Mutations in a minibinder against a YgiT-type zinc finger protein

An arginine on one of the target's strands stands out in a site otherwise rich in glutamates and hydrophobic side chains. The target is a YgiT-type zinc finger domain-containing protein from the Terrabacteria group, possibly a single domain of it, and the binder has 91 residues. All structures and effects described here are computed, and binding has not been measured.

Target sequence: MGIRFQTKETRMICVICKQAHLKEGMGTSLFERDGMTLIIKNVPKLICPNCGEEYTDEETTEQLLQIAEEAERTGVLTDIRRYTAA

Starting binder sequence: ERVRFNFLGKLVELEGMDAAEFRDKDVTATLQRADSDDPDDVISATTRPRDWQGILNGPFSPSELDPTADYYLTIDGRRFLIADGKARLVN

The arginine, target R33, lies near F31, M36 and a helical face running from E58 to E72. The starting binder meets this region with its 50–57 segment, while binder L8, K10 and D84 reach target M12, E53 and K18, respectively. Each variant is built on and compared with the template, the best design so far.

In this model, R to S at position 50 appears to leave the binder better at binding the target. The loop arginine forms salt bridges with target E62 and E69 and lies against L65. Serine keeps only the L65 contact, while binder I55 gains one with target T61. These contacts do not readily explain the improvement. The variant becomes the template.

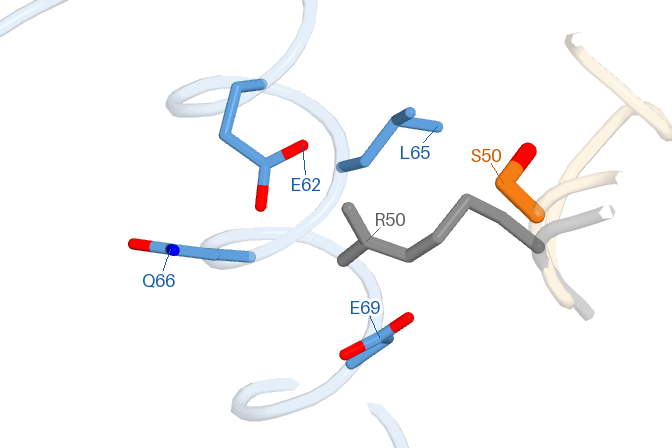
R to S at position 50 near target E62, L65 and E69, with the old side chain gray, the new one orange and target residues blue. These views use one predicted model apiece and draw its polar contacts as dashes; a bond that most other predictions lack is treated as absent in the text.

With L to I at position 8, D to P at 51 and D to I at 84, predicted affinity trails the template's by a wide margin. No reliable pose emerges. In the template, these loop residues contact target M12, R33 and K18, respectively. Proline restricts the backbone, and both aspartates' charges are removed, but the effects cannot be separated.

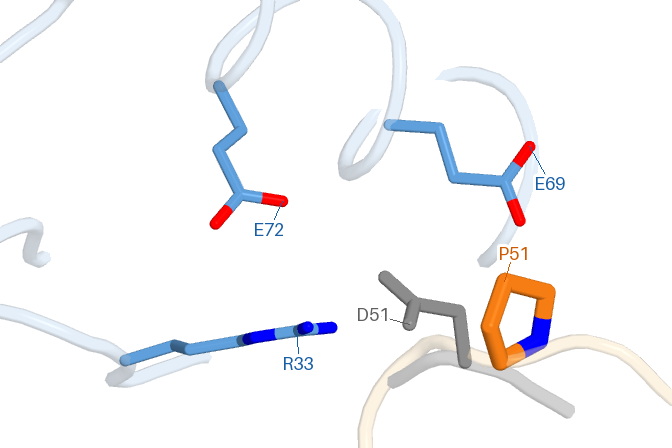
D to P at position 51, near target R33, E69 and E72.

Following L to F at position 11, S to R at 50 and D to K at 51, predicted affinity increases. On the binder's second strand, F11 reaches target T61, where leucine had no steady contact, and R50 recovers its salt bridges. D51 paired with target R33 but sat near the like-charged E72. K51 reverses this, pairing with E72 and lying along R33, to which it keeps the backbone hydrogen bond. Binder E1 now supplies a salt bridge to R33, although binder W52 loses its E69 contact and its hydrogen bond to E72. No single mutation can be credited, and all are carried forward.

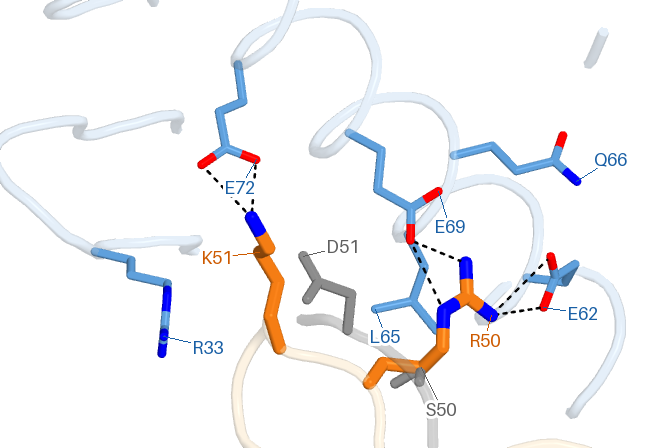
D to K at position 51 and S to R at 50, near target R33, E62, E69 and E72.

Combining E to Q at position 1, K to L at 10 and N to D at 57 appears, in the model, to make a far poorer binder. Its placement is uncertain. The mutations remove the charges that pair with target R33 and E53 and put an acid where N57 meets target E58. Any of these could contribute.

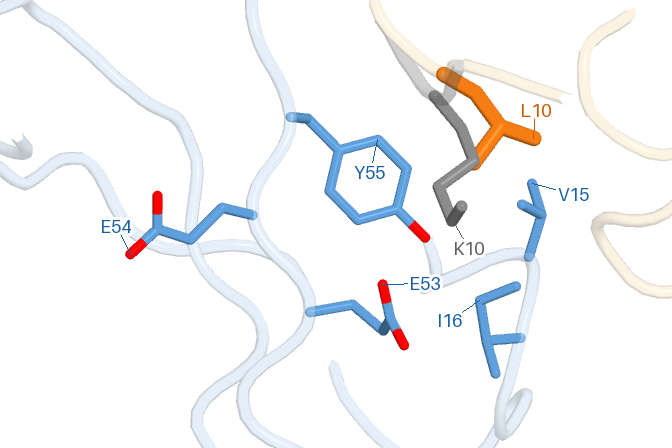
K to L at position 10, overlaid on the template's pose, near target I16, E53 and Y55.

The modelled affinity conferred by L to N at position 8, N to F at 57 and E to A at 64 falls far short of the template's. The model cannot settle on a pose. Binder E64 has no steady target contact, so suspicion falls on the polar replacement beside target M12 and the loss of N57's hydrogen-bonding side chain.

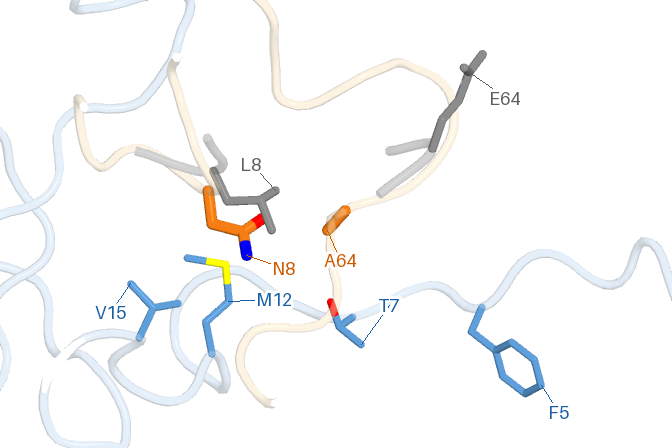
L to N at position 8 and E to A at 64, with target F5, T7, M12 and V15.

After K to H at position 51 alone, predicted affinity decreases sharply. Lysine's backbone hydrogen bond to target R33 and salt bridge with E72 give way to glancing contacts with R33, E69 and E72. Binder Q53 also loses its hydrogen bond to the target L30 backbone. Histidine, shorter and mostly uncharged, probably cannot span this part of the site as lysine does.

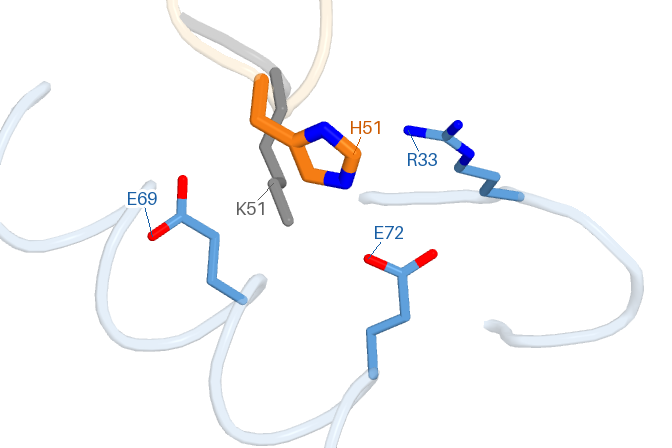
K to H at position 51, with the template overlaid on the variant's pose, near target R33, E69 and E72.

Together, Q to I at position 53, N to K at 57 and G to E at 58 seem to leave the modelled binder much worse at binding. No dependable complex is obtained. Binder Q53 normally hydrogen-bonds to the target L30 backbone and rests against F31, and isoleucine lacks its amide. Lysine displaces the N57 amide, and glutamate brings a like charge toward target E58, which glycine only grazed.

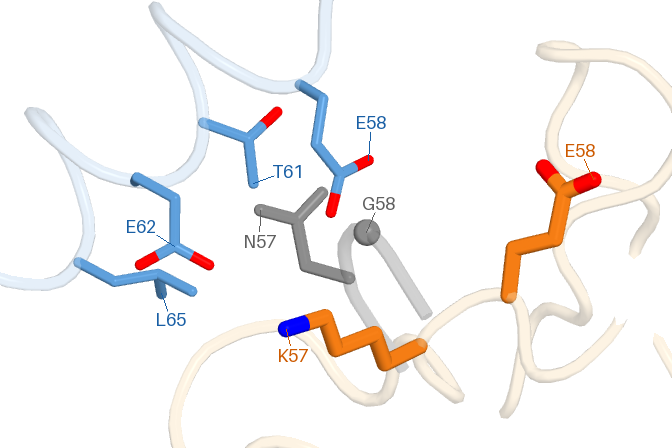
N to K at position 57 and G to E at 58, near target E58, T61 and E62.

For R to S at position 50, W to K at 52 and F to Q at 60, computed affinity lies far below the template's. The binder finds no well-defined position. Serine at 50 was favorable in an earlier background, and F60 only brushes target E58. The likeliest cause is the loss of W52, which nestles among target F31, E32, R33, M36, A68 and E72.

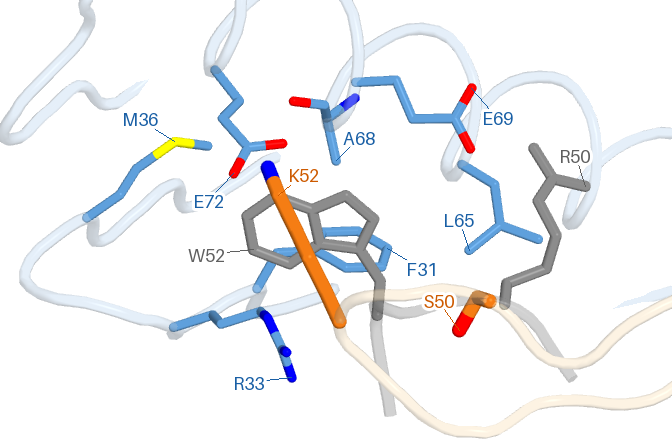
W to K at position 52 and R to S at 50, overlaid on the template's pose, near target F31, R33, M36 and E72.

With W to K at position 52 by itself, predicted affinity drops steeply. The lysine makes no lasting target contact, and neighboring K51 loses its hold on target R33 and E72. The broad indole ring apparently fills a partly hydrophobic surface and steadies the loop in a way that a flexible, charged chain cannot.

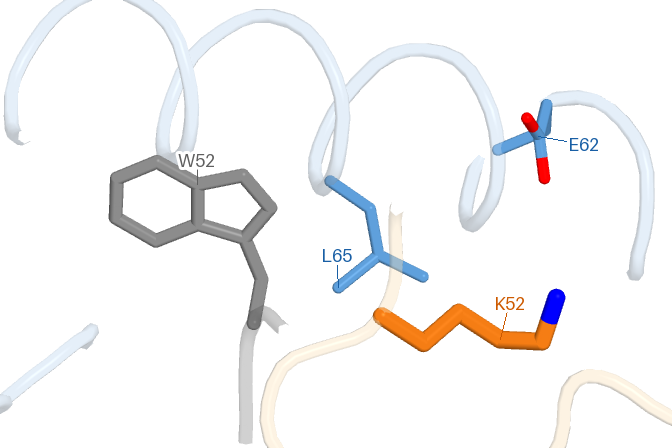
W to K at position 52, with the template overlaid on the variant's pose, alongside target E62 and L65.

In the model, R to H at position 50, W to E at 52 and D to V at 84 appear to weaken binding greatly. The pose is unresolved. Glutamate replaces the indole with a negative charge near target E72, while the other mutations remove charged partners of target E62, E69 and K18.

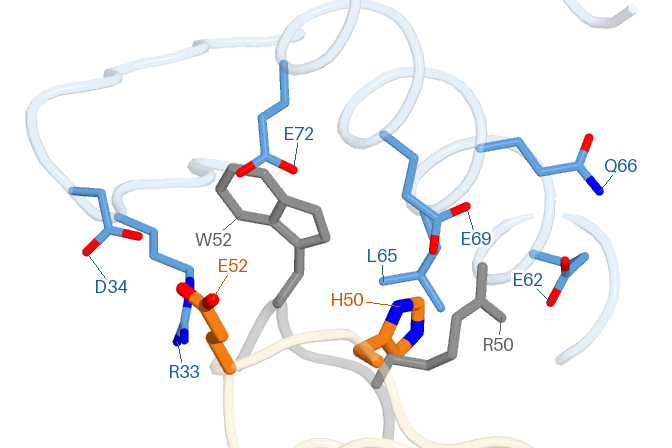
W to E at position 52 and R to H at 50, overlaid on the template's pose, near target R33, E62, E69 and E72.

The affinity predicted for L to F at position 8, N to F at 57 and L to K at 65 trails far behind the template's. The binder shifts. F8 still touches target M12, but F57 gives up asparagine's contacts with target E58 and T61, and binder position 65 stays clear of the target. Binder N6 loses its hydrogen bonds to T56 and T61, and W52 loses E72. New contacts from binder P59, P67 and T68 to target E58, V15 and I13 evidently do not compensate.

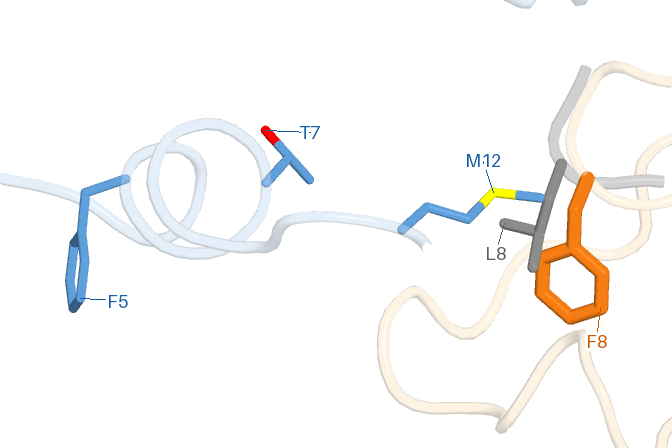
L to F at position 8, near target F5, T7 and M12.

Following N to S at position 57 alone, modelled affinity decreases greatly. Asparagine hydrogen-bonds to the target E58 backbone and fits against E58 and T61, whereas serine makes only a hydrogen bond to E58. Binder N6 also turns from target T56 and T61 to E58. Polarity alone seems insufficient here, and the amide's size and shape probably matter.

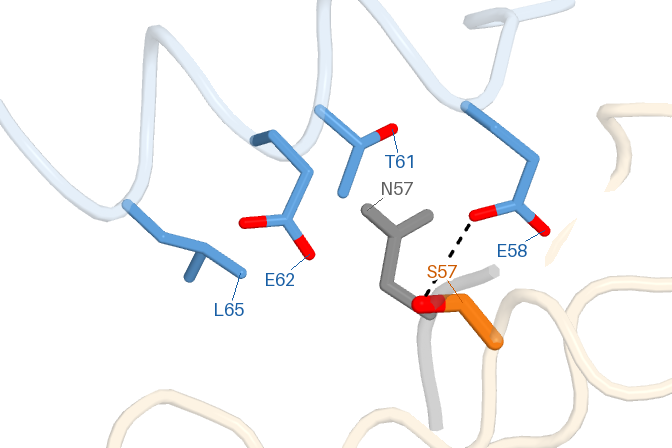
N to S at position 57, near target E58, T61 and E62.

The set of R to L at position 50, N to V at 57 and E to R at 64 appears to leave the binder far weaker in this model. No trustworthy pose results. Leucine cannot pair with target E62 and E69, and valine lacks the amide at 57. The serine variant suggests that losing N57 could be enough.

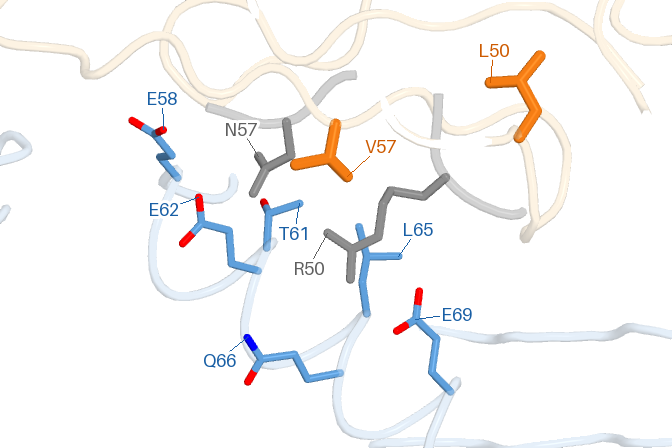
R to L at position 50 and N to V at 57, near target E58, T61, E62 and E69.

The expected affinity conferred by D to I at position 84 alone is far lower than the template's. The loop aspartate's salt bridge with target K18 is replaced by marginal contacts with V15, I16 and K18. Across the interface, binder Q53 loses target L30 and F31, suggesting that the charge pair helps keep the whole binder seated.

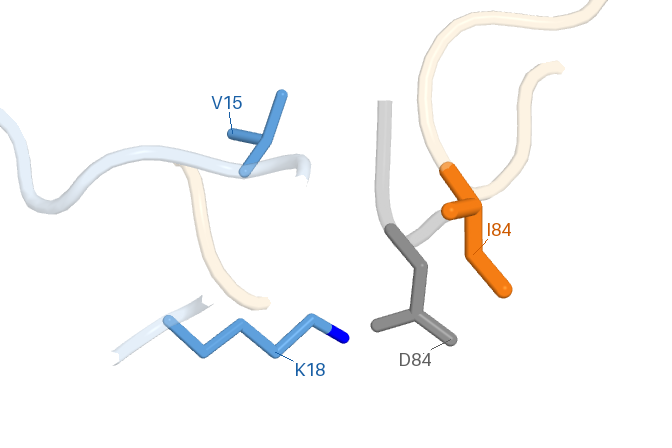
D to I at position 84, near target V15 and K18.

After L to F at binder position 65, predicted affinity increases. Neither side chain contacts the target steadily. However, the backbones of binder F60 and S61 and the S61 side chain gain hydrogen bonds to target E58. The larger ring may act indirectly by settling this loop. The variant becomes the template.

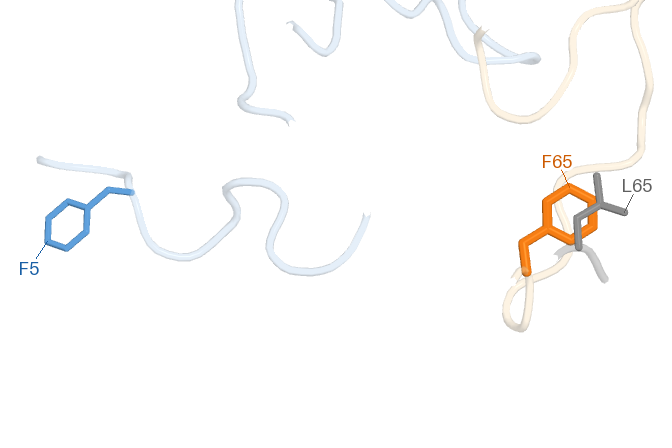
L to F at binder position 65, with target F5.

In this model, L to F at position 8, K to I at 10 and K to R at 51 appear to make the binder much worse at binding. F8 leaves target M12 and skims Y55. I10 touches V15 and Y55 but loses lysine's salt bridge with E53. R51 sits near the like-charged R33 without reproducing lysine's bonds to R33 and E72. Binder E1 also loses its R33 salt bridge, and N57 and S61 loosen their hold on E58. The mutations' individual shares are unknown.

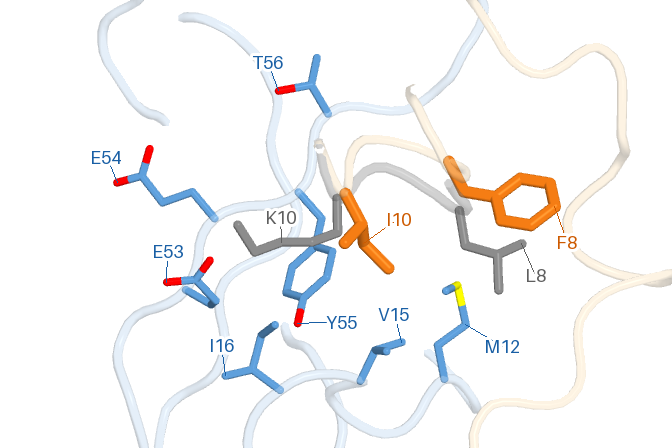
K to I at position 10 and L to F at 8, near target M12, V15, E53 and Y55.

The best design overall carries L to F at position 11, D to K at 51 and L to F at 65. It is predicted to bind far better than the starting binder, and its modelled interface is confident.

Final binder sequence: ERVRFNFLGKFVELEGMDAAEFRDKDVTATLQRADSDDPDDVISATTRPRKWQGILNGPFSPSEFDPTADYYLTIDGRRFLIADGKARLVN

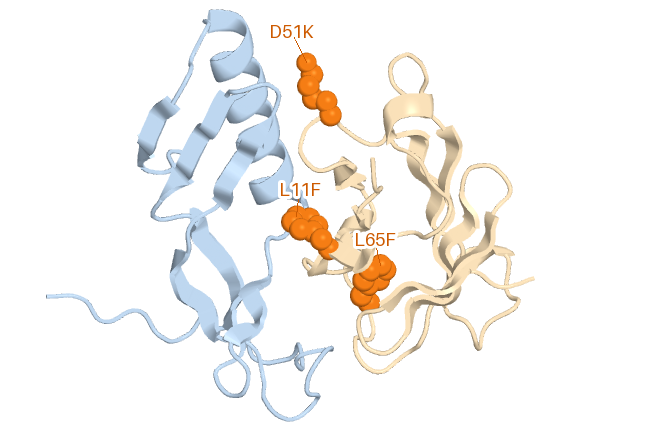
The final complex, with the target pale blue, the binder pale orange and side chains that differ from the start as orange spheres.

For this target, the predictions favor tryptophan at binder position 52 against target F31, R33 and M36, asparagine at 57 against E58 and T61, lysine at 51 between R33 and E72, and aspartate at 84 opposite K18. They disfavor a charged residue at 52, a smaller polar one at 57, histidine at 51 and a hydrophobic one at 84. Phenylalanine at 65 is favored, apparently by helping the nearby loop engage target E58. Support for binder L8, K10, F11 and Q53 is weaker because they change only alongside other mutations, and position 50 accepts serine or arginine depending on the background. Overall, the predictions favor an aromatic anchor surrounded by well-placed charges and hydrogen bonds to the target backbone, and argue against trading those polar groups for hydrophobic bulk.